Designing a nanobody against a DUF1844 domain

The target was a DUF1844 domain-containing protein from Verrucomicrobiota, and the sequence used may represent just one domain of it.

Target sequence: MPSADPRFNDFVLLQAQNAGLFLGQLPNPATGERSVNLRAARSVIDSLEMLEAKTAGNLTEIEQKLLGTALANLRPLYEKASHD

The binder was a nanobody (VHH) of 125 residues.

Starting sequence: QVQLVESGGGLVQTGGSLRLSCAASGRTFETHSMGWFRQAPGKEREFVSSITPFLGITFYANSVKGRFTISRDNAKNTVYLQMNSLKAEDTAVYYCAARELGNFRLEEPDSYAYWGQGTQVTVSS

Computed backbone of the complex, before any changes:
Amino acid sequence: MPSADPRFNDFVLLQAQNAGLFLGQLPNPATGERSVNLRAARSVIDSLEMLEAKTAGNLTEIEQKLLGTALANLRPLYEKASHD
Amino acid sequence: QVQLVESGGGLVQTGGSLRLSCAASGRTFETHSMGWFRQAPGKEREFVSSITPFLGITFYANSVKGRFTISRDNAKNTVYLQMNSLKAEDTAVYYCAARELGNFRLEEPDSYAYWGQGTQVTVSS
Repeated sequence: MPSADPRFNDFVLLQAQNAGLFLGQLPNPATGERSVNLRAARSVIDSLEMLEAKTAGNLTEIEQKLLGTALANLRPLYEKASHD
Repeated sequence: QVQLVESGGGLVQTGGSLRLSCAASGRTFETHSMGWFRQAPGKEREFVSSITPFLGITFYANSVKGRFTISRDNAKNTVYLQMNSLKAEDTAVYYCAARELGNFRLEEPDSYAYWGQGTQVTVSS
């Protein structure tokens, strides 16, 4: 049985929020402006995909839900931003 | 800083429904995780539900899964708790809470920085 680690949830949520900034889904907190940085967004998504692969079989249900839902939402947002 | 005001509590019969609202004011509502907690007399405050910023991922205590639904509306700076199939055990003061991302434990009251005043929910048989 995998044990929960709240730092895992923290990390995934922080990375998802960073991807949201890079995809123009959240305003930059320093400027209030929205912008897109596709290279940075791709890098975050790649890192989360690597994390998903390396942790397979070792996540609680909550940890799996968080990571899986983050990737499922970020991938389509990246695709949309990449065609604009 | 975030200020939170709950509403929508009241008296309802077993099996009934209530919808709680939590109006937030202050900066950066859309970057906060929002949660609902409840406290019955003589008991510790317990986790009910939470919803993350941005992606809106939801979490529920086992005792309320399938009956309660959390949602958020960033345009109105409001979080909701729809409570269906209410039971006597749901009687409590319900509190809205907010936290920034960081060192957090989703179900722990200590991880939330901002709290509302609470709204009473009473479920009678």

The site combined two helical stretches of the target, D10 to L21 and L66 to L77, with a loop running from Q25 to R34. All three of the nanobody's binding loops (CDR1, CDR2 and CDR3) reached it. Numbering runs sequentially along each chain and follows no antibody scheme.

All structures and effects on binding described here were predicted by computer, and none was measured in a laboratory. Each variant was built on the current lead, initially the starting design, and compared with it. Mutations always refer to the binder.

1. Adding I57F and N103R was predicted to make binding much tighter. In CDR2, I57 had rested against target L66 and T69. The larger phenylalanine kept both and also reached L13 and A70, plausibly filling a nonpolar surface between the helical stretches. Position 103 in CDR3 had no lasting contact before or after, while the backbone of binder T31 gained a hydrogen bond to target Q17. The contacts pointed to F57, though it was not tested alone. This variant became the current lead.

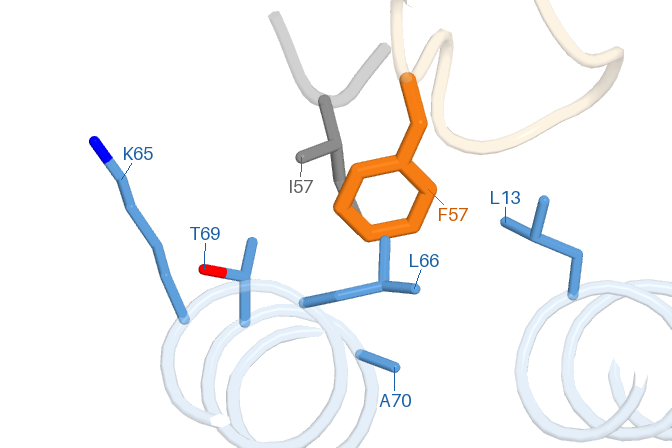
I57F is shown with target L13, L66, T69 and A70, with the old side chain in gray, the new one in orange and target residues in blue. Throughout, dashed lines are the polar contacts of just the one model drawn; the text counts only contacts that most of the models share.

2. E30S with P53A seemed to diminish predicted affinity. E30 in CDR1 had lain against target P27 and formed a salt bridge with R34, whereas the short, uncharged serine only grazed L26 and P27. In CDR2, alanine loosened the proline's contact with target Q17, and binder T31 lost its hydrogen bond to that residue. Either mutation could explain the decline, and neither was kept.

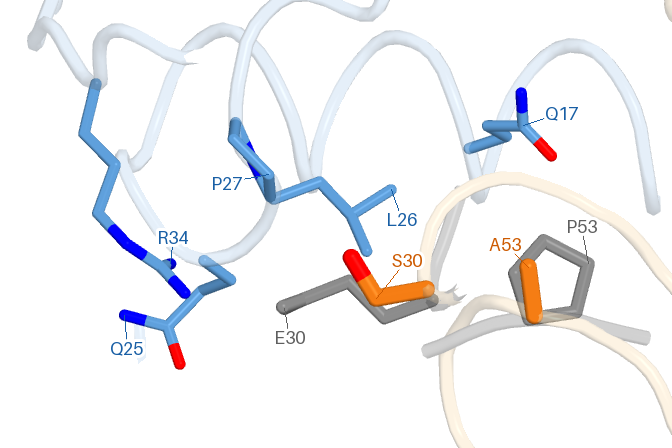
E30S and P53A are shown with target Q17, L26, P27 and R34.

3. In simulations of the complex, the variant with F54L and F57Y was predicted to bind less favorably than the current lead. F54 in CDR2 had nestled among target A16, G20, Q25, L26, L74 and L77, but leucine reached only Q25 and L26. Y57 retained most of the phenylalanine's contacts and hydrogen-bonded to the backbone of target L66 and A70. Binder R105 lost a backbone hydrogen bond to target D10. The new polar contacts apparently did not offset these losses, and the lead stayed.

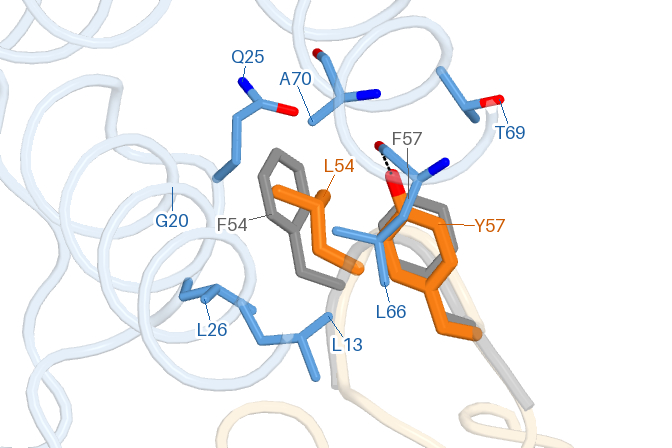
F54L and F57Y are shown with target L13, G20, Q25, L26, L66, T69 and A70.

4. Introducing F57W and L101Q was expected to make binding much weaker. Tryptophan met the same target residues as F57, namely L13, L66, T69 and A70, so its contacts did not explain the drop. In CDR3, L101 had leaned on target Q17, while the polar glutamine found no stable partner. That loss, or a poor fit of the bulkier ring, may have been responsible. Both mutations were discarded.

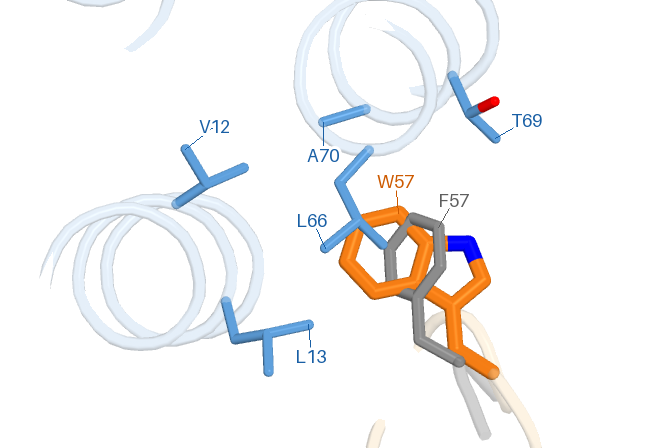
F57W is shown with target V12, L13, L66, T69 and A70.

5. P53A with F54V appeared to reduce predicted affinity sharply. The complex could not be modelled reliably, so no new contacts could be read. The variant gave up the proline beside target Q17 and the ring that reached from A16 to L77. A short, branched valine probably could not span that pocket, although P53A may also have contributed. The lead was unchanged.

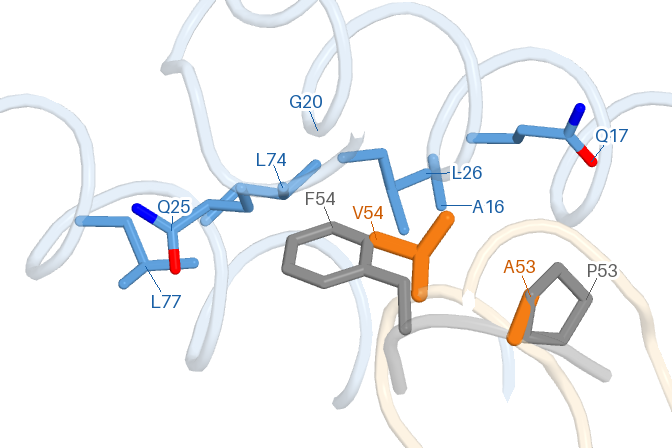
F54V and P53A are shown with target A16, Q17, G20, Q25, L26, L74 and L77.

6. The variant with T52L and L106F was modelled as binding less favorably than the current lead. L52 in CDR2 touched target L13 just as threonine had, and F106 in CDR3 lost the leucine's faint contact with D10 and L13. Binder F104 gained a backbone hydrogen bond to target D10, but binder F59 left L13, and binder T31 lost Q17 and L26. The extra bulk may have shifted neighboring residues, and the pair was dropped.

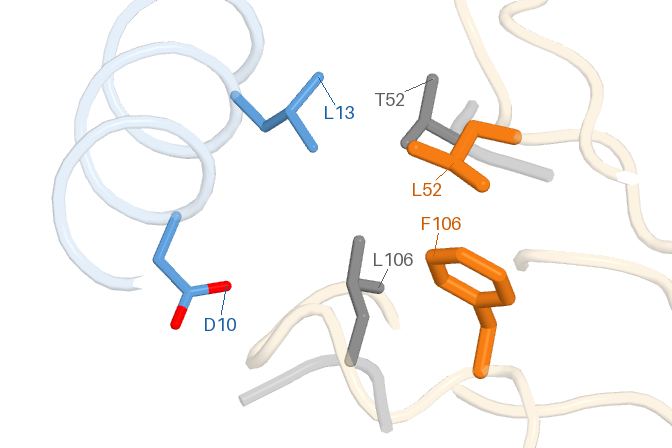
T52L and L106F are shown with target D10 and L13.

7. Adding H32Y and L101F was predicted to tighten binding. Position 32 in CDR1 made no persistent contact with either side chain. F101 kept the leucine's contact with target Q17 and extended to L21, a nonpolar partner suited to an aromatic ring. That was the visible change, but an indirect effect of Y32 could not be excluded. Both mutations entered the current lead.

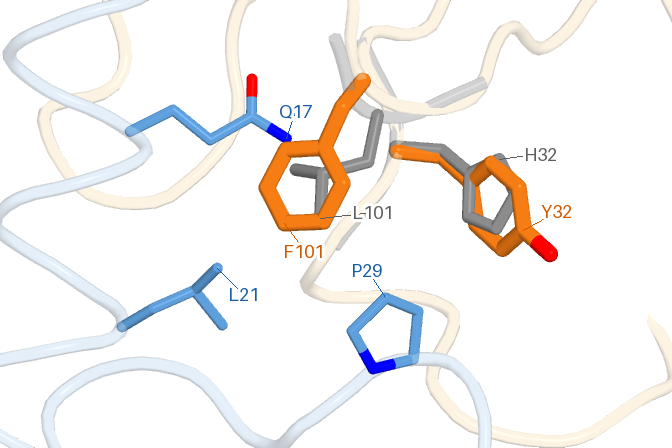
L101F and H32Y are shown with target Q17, L21 and P29.

8. L55Q with F101L seemed to lower predicted affinity. L55 in CDR2 had rested against target N73, and glutamine traded that contact for a hydrogen bond to the backbone of A70. L101 still met target Q17 and L21 and also touched P29. Since position 101 lost no partners, suspicion fell on Q55, whose amide may have been costly to remove from water. The lead was retained.

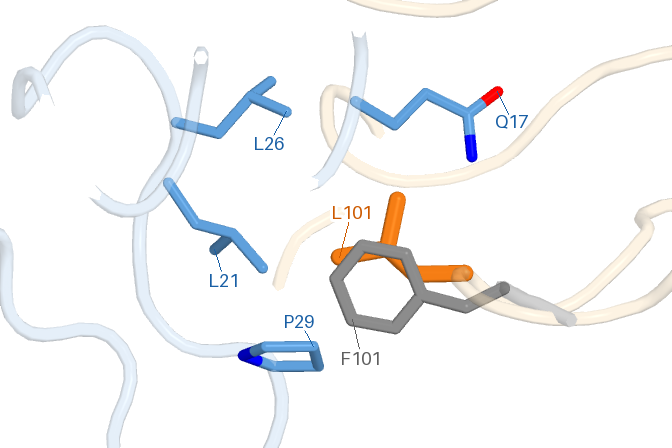
F101L is shown with target Q17, L21, L26 and P29.

9. In simulations, the variant with P53I and F57I was predicted to bind far less favorably than the current lead. I53 preserved the contact with target Q17 and added L26. I57, however, held only L66 and let go of L13, T69 and A70. This supported the value of the ring at 57, although removing a proline could also have altered the shape of CDR2. Neither mutation was carried forward.

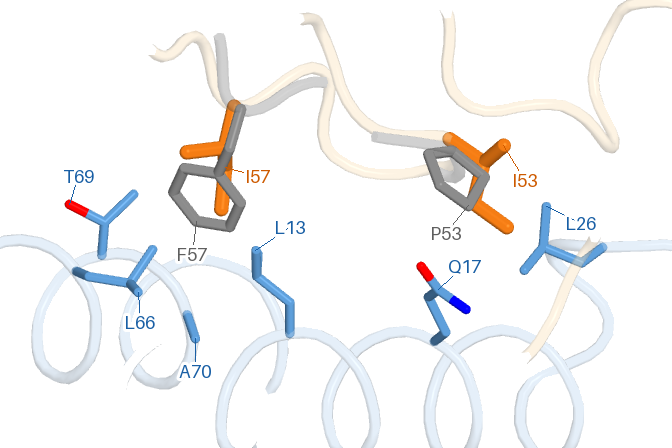
F57I and P53I are shown with target L13, Q17, L26, L66, T69 and A70.

10. Introducing R99A and F104R, both in CDR3, was expected to strengthen binding. Position 99 had no regular target contact before or after. F104 had lain against target D10 and L13, while arginine kept only D10, and binder T31 gained contact with target P29. A positive side chain plausibly suited the acidic D10, but no salt bridge was seen here and R99A may have helped indirectly. This variant became the current lead.

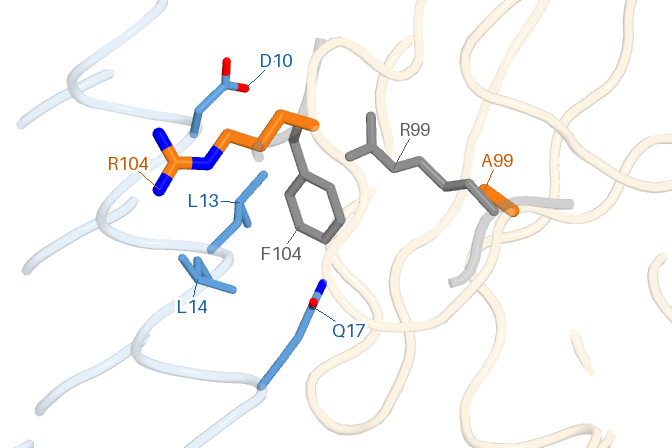
F104R and R99A are shown with target D10, L13, L14 and Q17.

11. T28Q with F57G appeared to diminish predicted affinity greatly. In CDR1, Q28 stayed on target P27 and exchanged P29 for G32. Glycine, having no side chain, gave up L66, T69 and A70 and only brushed L13, which binder T52 also lost. Binder L55 picked up target A16, but the vacated nonpolar surface was probably the dominant change. The pair was set aside.

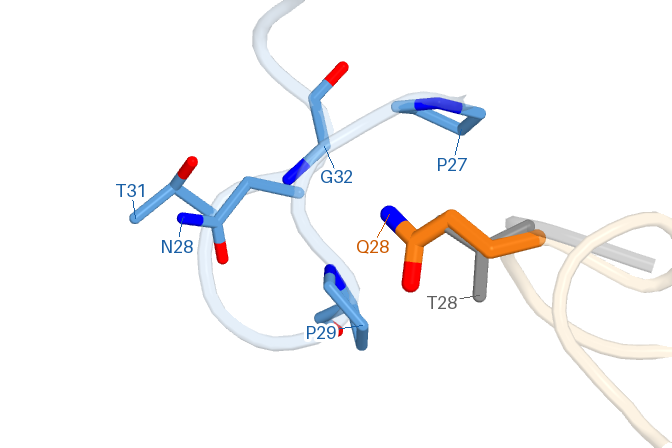
T28Q is shown with target P27, N28, P29, T31 and G32.

12. The variant with F59Y and F101I was predicted to bind less favorably than the current lead. Y59 in CDR2 touched target L13 as phenylalanine had. I101 kept Q17 and L21 but lost P29, which F101 reached in this lead, and binder T31 lost P29 too. A looser hold on the target loop was a possible cause, though the added hydroxyl at 59 was not tested separately. The lead stayed.

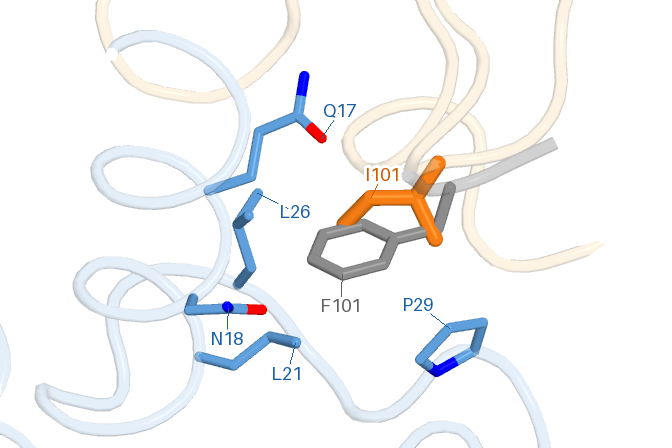
F101I is shown with target Q17, N18, L21, L26 and P29.

13. Adding F101L and A113D was predicted to leave binding about the same. L101 retained target Q17, L21 and P29 and added L26, while position 113 in CDR3 had no firm contact either way. Binder R105 gained a backbone hydrogen bond to target D10. An aromatic ring thus seemed dispensable at 101, which strengthened the case against L55Q in variant 8 and left the cause of the gain in variant 7 uncertain. The lead was not replaced.

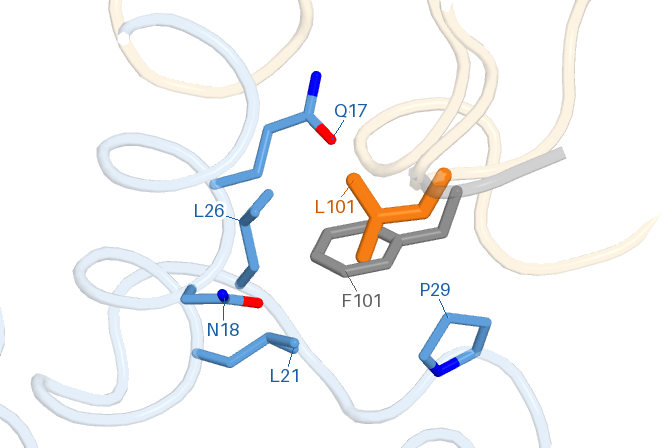
F101L is shown with target Q17, N18, L21, L26 and P29.

14. L55G with F57N seemed to cut predicted affinity severely. The prediction gave no trustworthy placement of the binder. In the lead, L55 had covered target A70 and N73, and F57 had covered L13, L66, T69 and A70. Glycine and a small polar asparagine presumably removed too much nonpolar surface from CDR2 at once. Both were rejected.

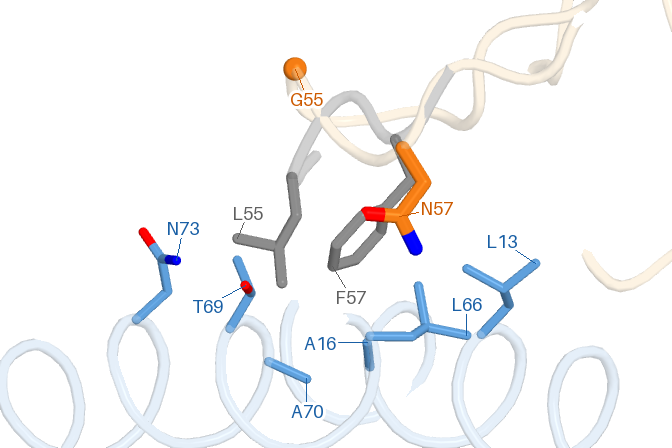
F57N and L55G are shown with target L13, A16, L66, T69, A70 and N73, with the variant laid onto the earlier design's pose.

15. The variant with F57P and G102A was computed to bind far less favorably than the current lead. Proline kept only target L13, losing L66, T69 and A70, and it may also have strained the CDR2 backbone. In CDR3, G102 had skimmed target L14 and Q17, and A102 made a backbone hydrogen bond to Q17. That bond apparently could not make up for the missing ring, and the lead stood.

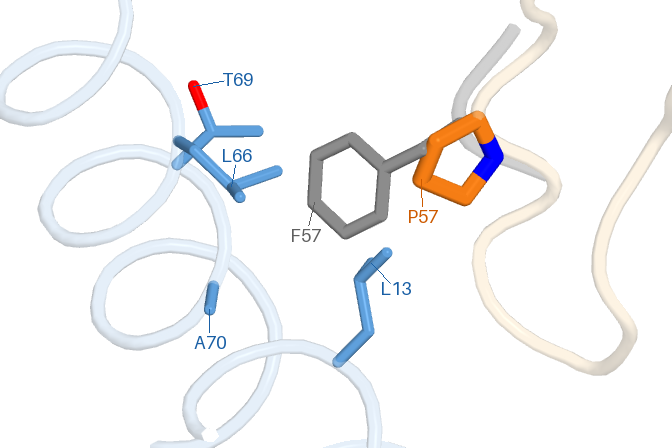
F57P is shown with target L13, L66, T69 and A70.

16. Introducing S33F and F54P was expected to weaken binding greatly. F33 in CDR1 pressed against target Q17, which serine had only grazed, while binder P53 lost its contact there. P54 held only target A16 and L26, giving up G20, Q25, L74 and L77. Binder L55 reached L74, but the pocket probably remained underfilled, and crowding at Q17 may have added to the cost. Neither mutation was kept.

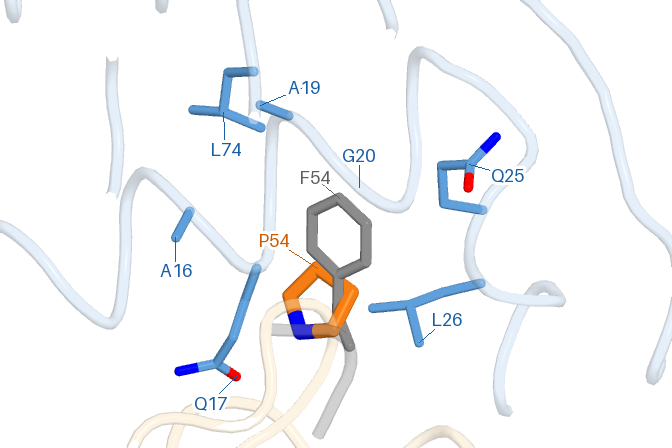
F54P is shown with target A16, Q17, G20, Q25, L26 and L74.

17. P53S with F54H appeared to reduce predicted affinity. S53 replaced the proline's contact with target Q17 by a hydrogen bond, and binder S33 formed another. H54 hydrogen-bonded to the backbone of target A16 and G20 and touched Q25 and L26, but missed L74 and L77. Binder L55 shifted from target A70 to L74. As in variant 3, hydrogen bonds seemed a poor exchange for nonpolar burial, and the lead was retained.

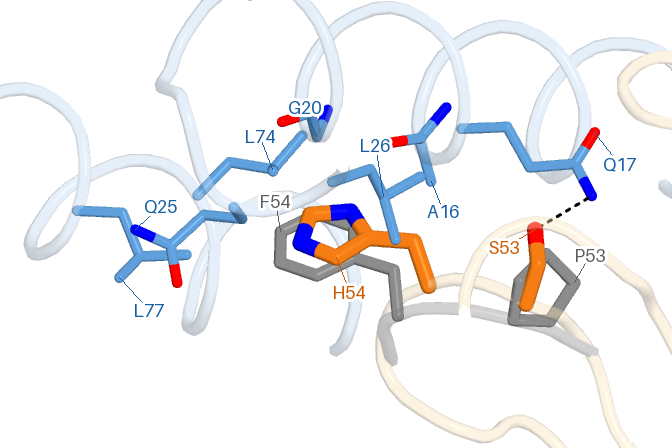
F54H and P53S are shown with target A16, Q17, G20, Q25, L26, L74 and L77.

18. In simulations, the variant with R27T and R105F was predicted to bind about as favorably as the current lead. In CDR1, threonine lost the hydrogen bond from R27 to the backbone of target T31. In CDR3, R105 had hardly met target D10, whereas F105 lay against R7 and D10 and made a backbone hydrogen bond to D10. Binder R104 gained a salt bridge with D10, and binder L55 lost target A70. Gains and losses may have cancelled, and the lead stayed.

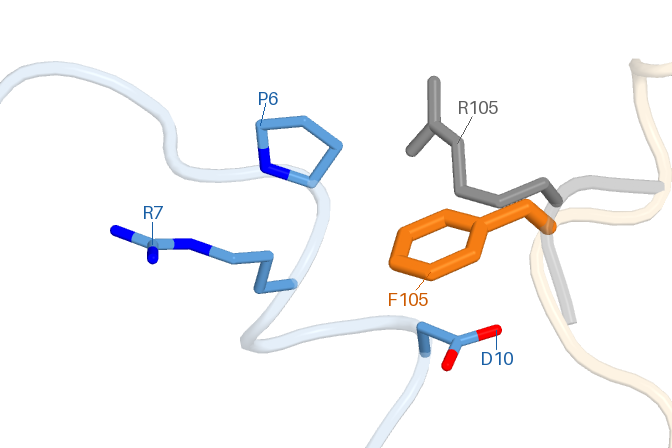
R105F is shown with target P6, R7 and D10.

The best design overall was variant 10, carrying H32Y, I57F, R99A, L101F, N103R and F104R. It was predicted to bind far better than the starting design, and its interface was modelled with confidence.

Final sequence: QVQLVESGGGLVQTGGSLRLSCAASGRTFETYSMGWFRQAPGKEREFVSSITPFLGFTFYANSVKGRFTISRDNAKNTVYLQMNSLKAEDTAVYYCAAAEFGRRRLEEPDSYAYWGQGTQVTVSS

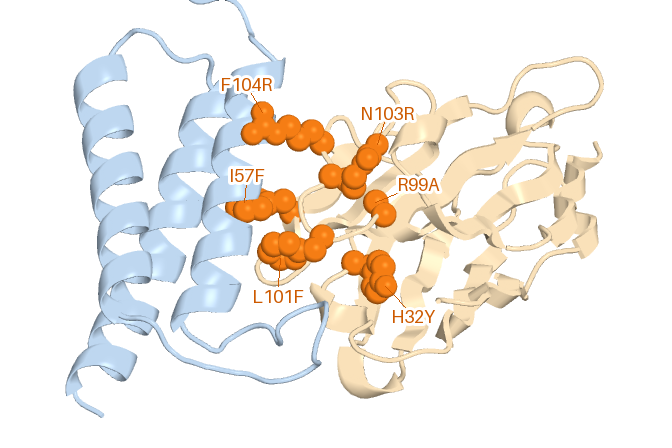
The whole final complex is shown with the target in pale blue, the binder in pale orange and the side chains that differ from the start as orange spheres.

Because mutations came in pairs, the preferences of single positions remained inferences. The predictions chiefly favored a nonpolar CDR2, with binder F54 in the pocket formed by target A16, G20, Q25, L26, L74 and L77, and binder F57 across L13, L66, T69 and A70. Every variant that replaced either phenylalanine fared worse. Around them, the favored binder residues were L55 against target A70 and N73, P53 against Q17, and T52 and F59 against L13.

In CDR3, the predictions favored phenylalanine or leucine at 101, reaching target Q17, L21 and P29, and arginine at 104 beside D10. In CDR1, they favored keeping E30 paired with target R34, with binder T28 and T31 against the loop prolines P27 and P29. They argued against shrinking the CDR2 anchors, enlarging F57 to tryptophan, or trading buried nonpolar contact for extra hydrogen bonds.